# Reading a minibinder interface on Fe2+ transport system protein A

The starting design is a 93-residue minibinder that lays its beta sheet across a helix and neighbouring loops of its target, Fe2+ transport system protein A from the Terrabacteria group.

Target sequence: MMSLAKGKLNMPYTVNSVNTDREDIREFLFTLGCYPGEKVTIISKLASNFIINVKDARYSIDEDLAQAIMV

Starting binder: MKEEHRKLIEELRKLVEEFAKKNGFEADFNDFEDEGKQYFAIELAKDGERKLKIAINLTKERLHVVDKDGFKSGKVPLSKIAEEVKKAMEKLL

Backbone model:
């Protein structure tokens, strides 16, 4: 199990958990579809931002959020 | 899972499936537990495009919605969640 932030581009990973003490961050990520069993893919890394694809939608999240997604 | 949460999940599945069938959406659901809290997620798609994503923290009574207008979040009593989900779905029409 590793952080999505260390993942390869265009590689589909399966979310295992969201690892942060911030409940608002966990629930935000859950709402995007980043919950256990769901697929997530990094489309690009731009400066400190990750563009991810989850549930057929693309989102820009910062590195702290990407680090919280465990795959 | 608490009985009140299970009953609300069943109600929401029926409400969303009926709306989706009537209006040509595909519905997807997920229920899971995280850090002792019960969650229920609802997603509606049409023609391969996600139109609505909802995550509900049933334990803490929080409703989260992502649609074309962005992300919204708030405290909603369990007794009002179905009404709010219905409002979110009707906005798609």
């Amino acid at each position: 199990m590793m952080s999505l932030a260390k993942g390869k581009l265009n590689m589909p990973y399966t979310v295992n958990s969201v690892n942060t003490d911030r409940e608002d961050i966990r629930e935000f990520l859950f709402t995007l579809g980043c919950y256990p069993g769901e697929k997530v893919t990094i489309i690009s890394k731009l400066a400190s931002n990750f563009i991810i694809n989850v549930k057929d939608a693309r989102y820009s999240i910062d590195e702290d959020l990407a680090q919280a997604i465990m795959v | 899972m608490k009985e009140e949460h299970r009953k609300l999940i069943e109600e929401l599945r029926k409400l969303v499936e009926e709306f989706a069938k009537k209006n040509g959406f595909e519905a997807d659901f997920n229920d899971f537990e995280d850090e002792g809290k019960q969650y229920f997620a609802i997603e509606l798609a049409k023609d391969g495009e996600r139109k609505l994503k909802i995550a509900i923290n049933l334990t803490k009574e929080r409703l989260h919605v992502v649609d074309k207008d962005g992300f919204k979040s708030g405290k909603v009593p369990l007794s009002k969640i179905a009404e709010e989900v219905k409002k979110a779905m009707e906005k798609l029409l």

Binder aromatics meet target Phe28, Phe30 and Tyr35, while charged side chains pair with target Glu23, Arg26 and Lys55. Every structure and outcome here comes from a computational prediction, with nothing measured. Each round tests swaps against the baseline, the best design so far.

## 1. Phe71Tyr

Binder Phe71 rests on target Phe28 and Thr31. Would Phe71Tyr bind more weakly than the baseline, or more strongly?

Probably neither: they are predicted to be roughly equal, so the baseline stays. Tyrosine keeps both contacts, and its hydroxyl seems to add little.

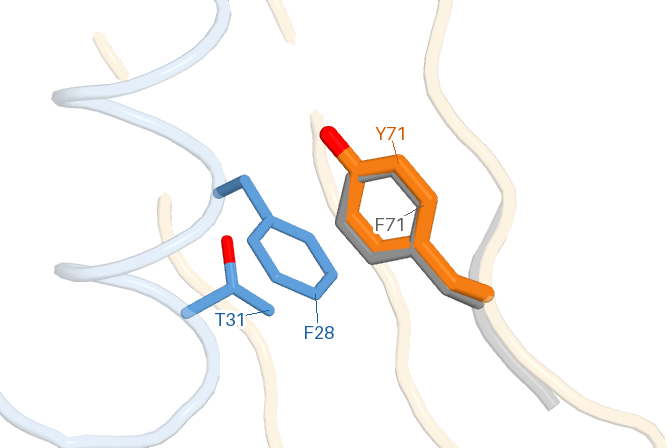
Phe71Tyr beside target Phe28 and Thr31, with the old side chain gray, the new one orange and target residues blue. The close-ups each come from a single predicted structure, whose polar contacts are dashed; the text counts only contacts that most of the models share.

## 2. Lys53Leu

Binder Lys53 hydrogen-bonds to target Tyr59 and the backbone of Leu32 and Val54. Is the binder worse after Lys53Leu?

No, it is predicted to bind better and becomes the baseline. Leucine sits against target Leu32 and Lys55. Removing a positive charge near Lys55 may outweigh the lost hydrogen bonds.

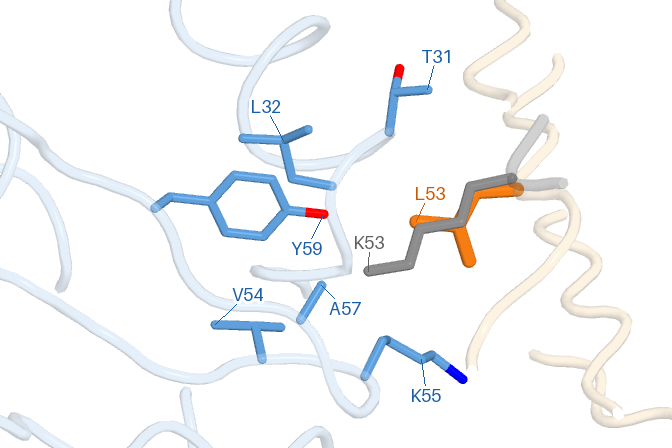
Lys53Leu among target Leu32, Val54, Lys55 and Tyr59.

## 3. Asp34His + Leu53Phe + Arg62Glu

Binder Asp34 forms a salt bridge with target Arg26, Leu53 touches target Leu32 and Lys55, and Arg62 pairs with target Glu23 and Glu27. Are these swaps a gain, a loss or neutral?

A large predicted loss, and the baseline stays. No reliable pose emerges. Glutamate facing two target acids could be repelled, but no swap can be blamed individually.

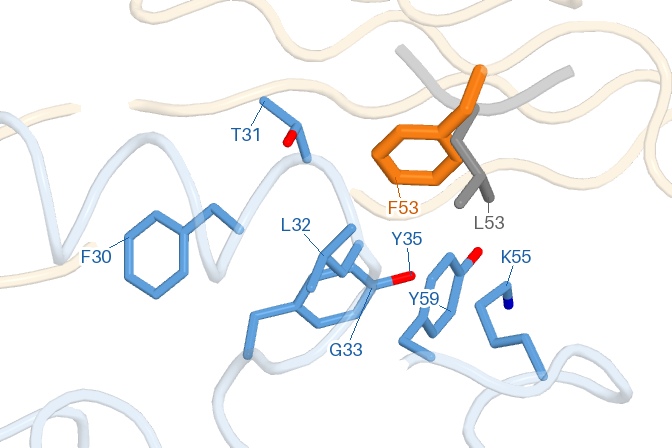
Leu53Phe near target Leu32, Tyr35 and Lys55.

## 4. Phe32Asp + Tyr39Phe + Phe71Met

Binder Phe32 covers target Phe30, Tyr35 and Pro36, Tyr39 hydrogen-bonds to target Glu27, and Phe71 touches target Phe28 and Thr31. Is this variant predicted to be the better binder?

No, it is predicted far worse and is dropped. Its placement is uncertain, though putting a charge against a nonpolar patch is a plausible cause.

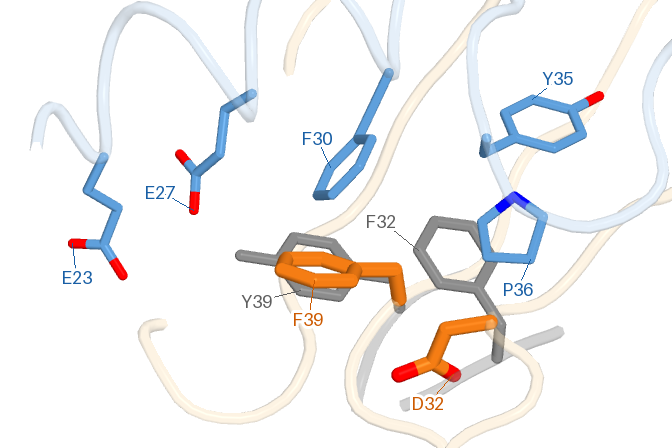
Tyr39Phe and Phe32Asp overlaid on the baseline pose, near target Glu27, Phe30 and Tyr35.

## 5. Phe32Met

Here only binder Phe32, the ring on target Phe30, Tyr35 and Pro36, changes. Would Phe32Met weaken binding or strengthen it?

It is predicted to weaken it greatly, so phenylalanine stays. There is no dependable pose to inspect, but hydrophobicity alone appears insufficient: the patch may need a flat, rigid ring.

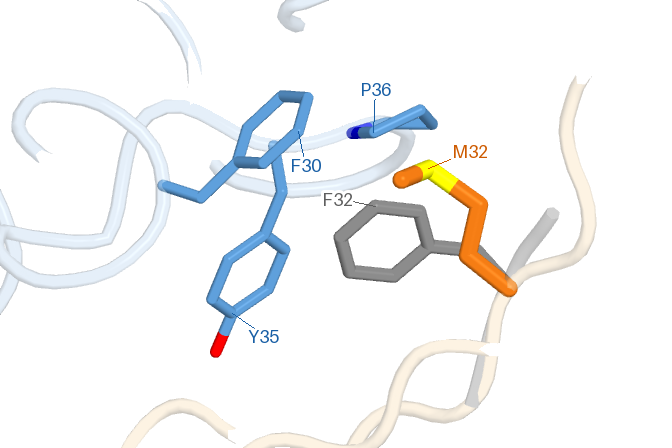
Phe32Met overlaid on the baseline pose, beside target Phe30, Tyr35 and Pro36.

## 6. Glu43Ser

Binder Glu43 pairs with target Lys55 but also lies near target Asp56, another acid. Is the binder worse after Glu43Ser?

No, it is predicted to bind far better, and the swap is kept. Serine hydrogen-bonds to target Lys55, and binder Arg50 gains bonds to the backbone of target Leu32 and Lys55. In this setting, a small neutral residue may ease repulsion and let the arginine settle.

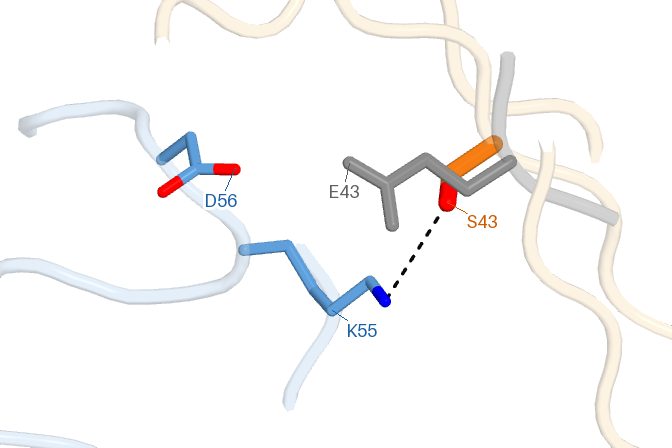
Glu43Ser beside target Lys55 and Asp56.

## 7. Asp28Leu + Glu35Lys + Tyr39Phe

Binder Asp28 pairs with target Lys55, Glu35 leans on target Arg26, and Tyr39 hydrogen-bonds to target Glu27. Is this combination a gain, a loss or neutral?

A large computed loss, so it is set aside. The salt bridge and hydrogen bond vanish, and binder Lys35 puts positive charge beside target Arg26. Any of these could contribute.

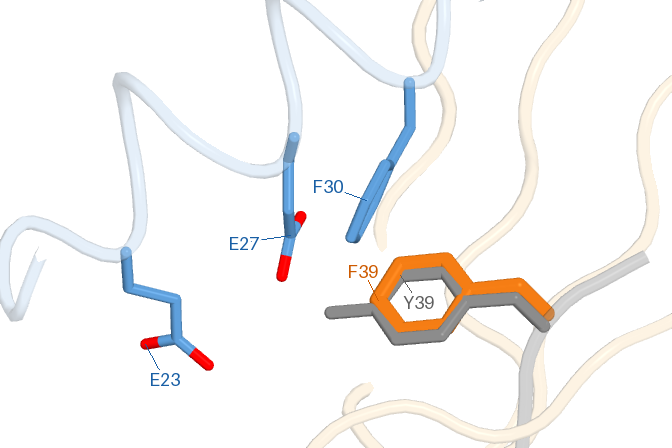
Tyr39Phe near target Glu23, Glu27 and Phe30.

## 8. Leu53Lys

Binder Leu53 now touches target Thr31 and Lys55. Is restoring lysine predicted to give the better binder?

No, it is predicted worse, and the baseline holds. Lysine recovers its hydrogen bonds, but binder Arg50 loses backbone bonds to target Leu32 and Asp56 and sits near the charge of Lys55. The two basic binder residues may compete for one site.

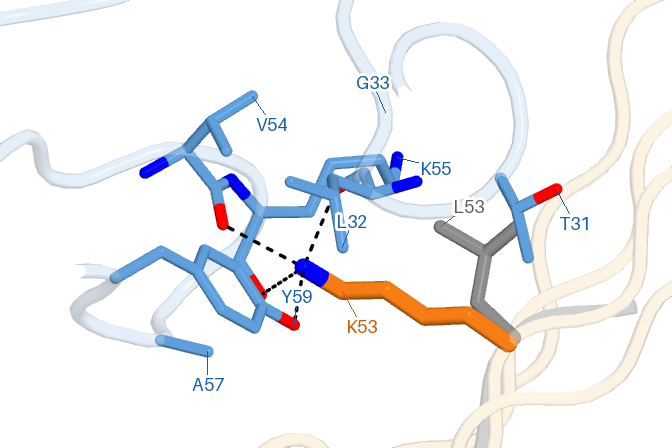
Leu53Lys among target Leu32, Val54, Lys55 and Tyr59.

## 9. Arg50Ser + Leu53Lys + His64Asn

Binder Arg50 spreads over target Lys55, Asp56, Ala57 and Tyr59. Binder Leu53 touches target Thr31 and Lys55, and His64 hydrogen-bonds to target Glu27. Would these swaps together weaken binding or strengthen it?

Strengthen it, the prediction says, and all three enter the baseline. Ser50 keeps a backbone bond to target Asp56, Asn64 keeps the bond to target Glu27, and Lys53 bonds to target Tyr59 and the backbone of Leu32, Val54 and Lys55. Lysine may fit better once the arginine is gone, although the credit cannot be divided.

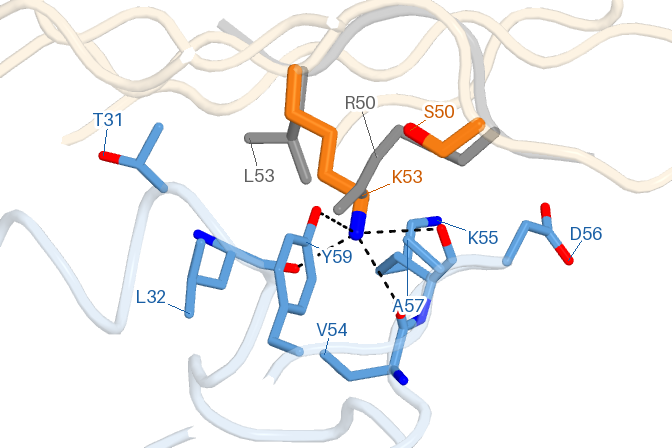
Leu53Lys and Arg50Ser near target Leu32, Lys55, Asp56 and Tyr59.

## 10. Phe32Glu + Glu35Tyr + Phe71Leu

Binder Phe32 covers the target's Phe30, Tyr35 and Pro36 patch, Glu35 pairs with target Arg26, and Phe71 meets target Phe28 and Thr31. Is the binder worse after these swaps?

Yes, its modelled binding is far worse, and none is kept. Glu32 no longer contacts target Tyr35, Leu71 misses target Thr31, and target Arg26 loses its salt bridges. Both packing and charge pairing probably suffer.

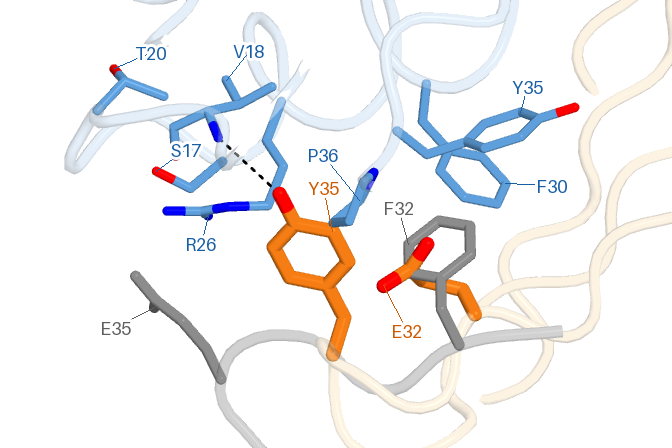
Phe32Glu and Glu35Tyr near target Val18, Arg26, Phe30 and Tyr35.

## 11. Phe32Ile + Ala45Leu + Val66Ser

Binder Phe32 lies on that same patch, Ala45 grazes target Asp56, and Val66 rests on target Thr31 and Leu32. Gain, loss or neutral?

A large predicted loss, leaving the baseline unchanged. Ile32 retains only target Tyr35, and Ser66 hardly reaches the target. Leu45 meets target Asp56, but that apparently cannot offset thinner nonpolar packing.

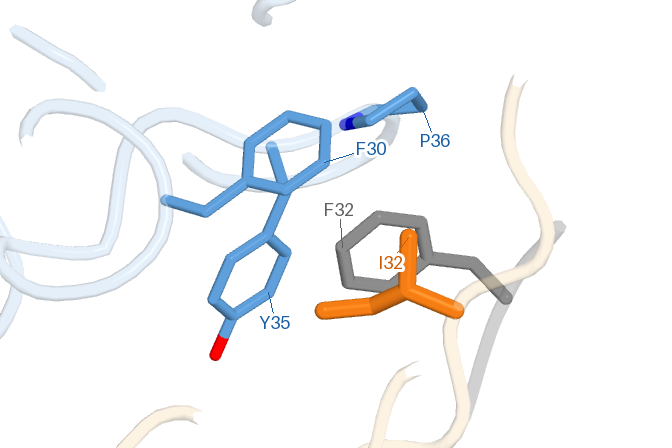
Phe32Ile beside target Phe30, Tyr35 and Pro36.

## 12. Asp34Tyr

Binder Asp34 pairs with target Arg26 and touches target Phe30. Is Asp34Tyr predicted to be the better binder?

No, it is predicted comparable, so aspartate stays. Tyrosine lies across target Ser17, Arg26, Phe30 and Pro36 and bonds to the target's Val18 backbone, perhaps just repaying the lost salt bridge.

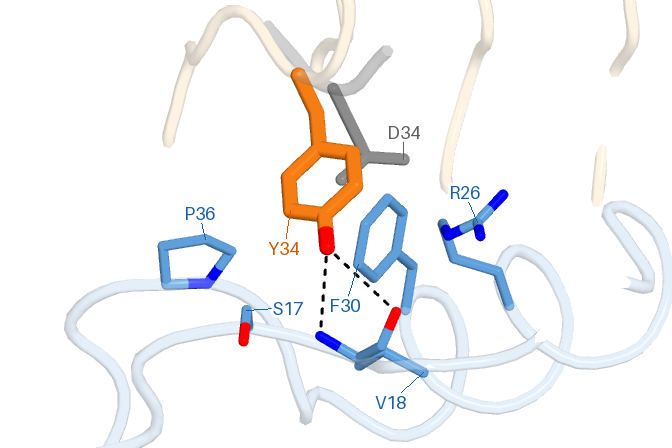
Asp34Tyr among target Ser17, Val18, Arg26, Phe30 and Pro36.

## 13. Lys53Leu + Asn57Lys + Val65Asn

Binder Lys53 bonds to the target's backbone and Tyr59, Asn57 bonds to target Glu27, and Val65 skims target Thr31. Would this variant bind more weakly or more strongly?

Far more weakly, by prediction, and it is discarded. With no trustworthy pose, contacts cannot explain why. Leucine is favored at position 53 in earlier rounds, so the other swaps or its changed surroundings may be responsible.

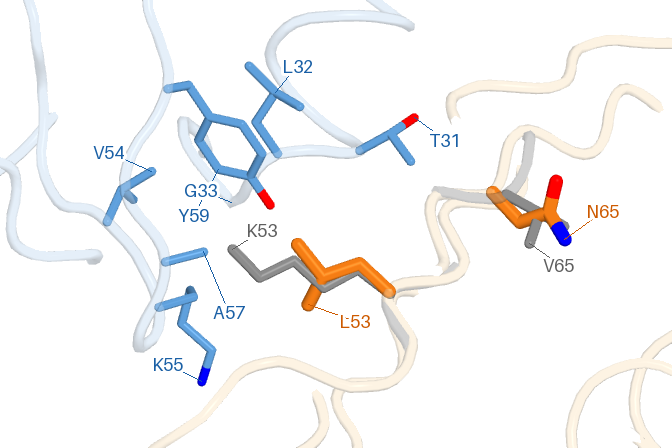
Lys53Leu and Val65Asn overlaid on the baseline pose, near target Thr31, Leu32 and Tyr59.

## 14. Asn30Ala + Ala55Gly + Ala88Leu

Binder Asn30 touches target Tyr35, Ala55 touches target Phe30 and Thr31, and Ala88 sits on a helix without lasting target contact. Is the binder worse after these swaps?

No, it is expected to bind about the same, and the baseline stands. Ala30 still meets target Tyr35, Gly55 only brushes target Thr31, and Leu88 stays out of the interface. These positions seem tolerant, unless their effects cancel.

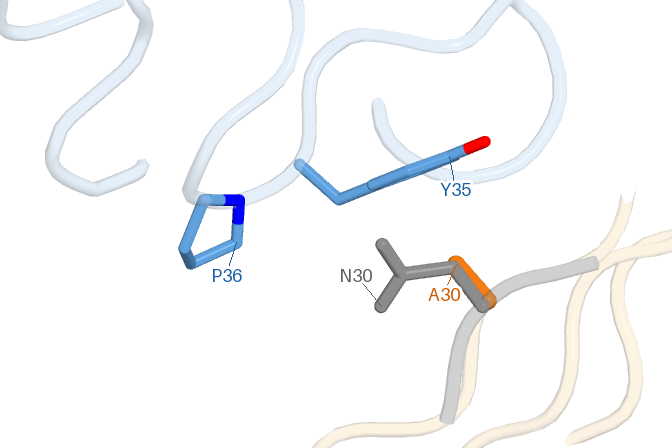
Asn30Ala beside target Tyr35 and Pro36.

## 15. Ser43Glu

Binder Ser43 now only grazes target Lys55. Is returning to glutamate a gain, a loss or neutral?

Neutral in the prediction, so serine remains. Glutamate again pairs with target Lys55 and approaches target Asp56. The contrast with round 6 suggests that serine's advantage depends on its neighbours, possibly the former binder Arg50.

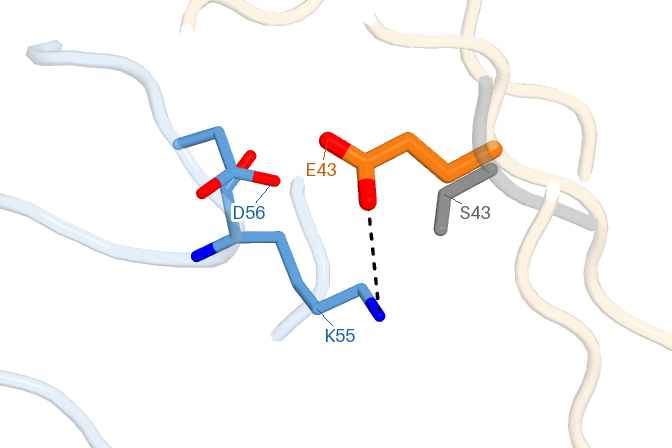
Ser43Glu beside target Lys55 and Asp56.

## 16. Tyr39Phe

Binder Tyr39 lies against target Glu27 and Phe30, hydrogen-bonding to the former. Is Tyr39Phe alone predicted to bind better?

No, it is predicted comparable, and tyrosine stays. The ring keeps both packing partners, so the hydroxyl looks dispensable here. This points toward the accompanying swaps in rounds 4 and 7, though those baselines differ.

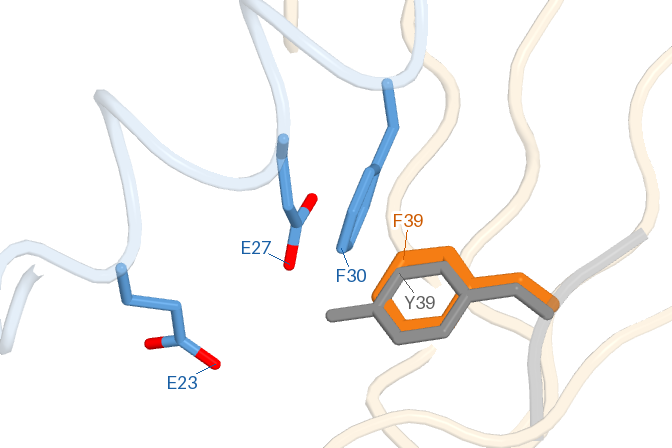
Tyr39Phe beside target Glu23, Glu27 and Phe30.

## 17. Asp34Tyr + Glu49Lys + Ser50Arg

Binder Asp34 pairs with target Arg26, Glu49 brushes target Asp56, and Ser50 bonds to that aspartate's backbone. Would these swaps weaken binding or strengthen it?

They are predicted to weaken it and are not kept. Tyr34 repeats its round 12 contacts, Lys49 makes no stable contact, and Arg50 bonds to the backbone of target Lys55 instead of Asp56. Since Asp34Tyr alone is neutral, renewed competition between binder Arg50 and Lys53 is plausible, but Glu49Lys may also matter.

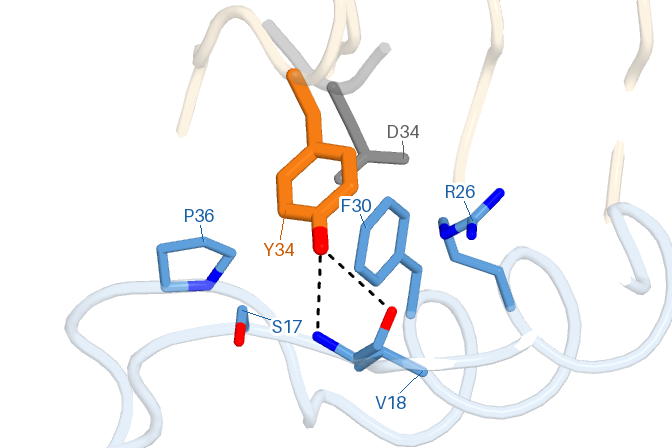
Asp34Tyr near target Val18, Arg26 and Phe30.

## What this target wants

The best design comes from round 9. It differs from the start by Glu43Ser + Arg50Ser + His64Asn and is predicted to bind far better, with a confidently modelled interface.

Final binder: MKEEHRKLIEELRKLVEEFAKKNGFEADFNDFEDEGKQYFAISLAKDGESKLKIAINLTKERLNVVDKDGFKSGKVPLSKIAEEVKKAMEKLL

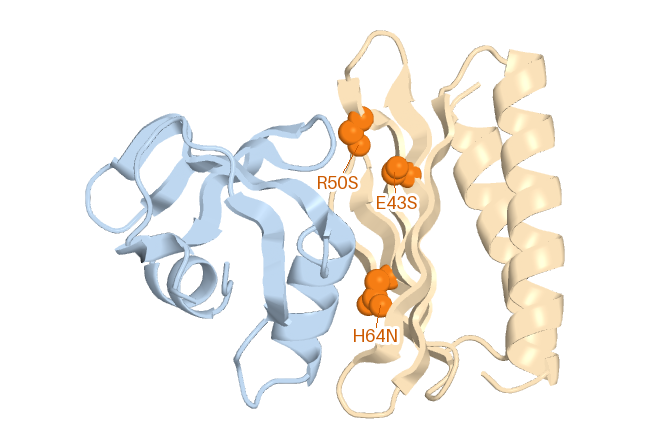
The final complex, with the target pale blue, the binder pale orange and side chains that differ from the start as orange spheres.

The predictions most clearly favor phenylalanine at binder position 32, against target Phe30, Tyr35 and Pro36. Every variant replacing it fares far worse, including methionine alone. Along the target helix, the favored designs place phenylalanine or tyrosine at binder positions 39 and 71, and nonpolar valine at 66.

Around this core, they retain complementary polar groups. Binder Asp34 and Glu35 face target Arg26, although tyrosine also serves at 34, and binder Asp28 faces target Lys55. Binder Lys37 and Arg62 meet target Glu23, while binder Asn57, Arg62 and Asn64 meet target Glu27. Combinations that reverse the charge at binder position 35 or 62 are predicted to do badly.

Near target Lys55 and Asp56, the predictions favor one basic binder side chain across positions 50 and 53, best as Lys53 reaching the target backbone beside a small Ser50. Serine at binder position 43 helps greatly in the Arg50 and Leu53 setting, but matches glutamate in the final one. The pairing to avoid here appears to be Arg50 with Lys53.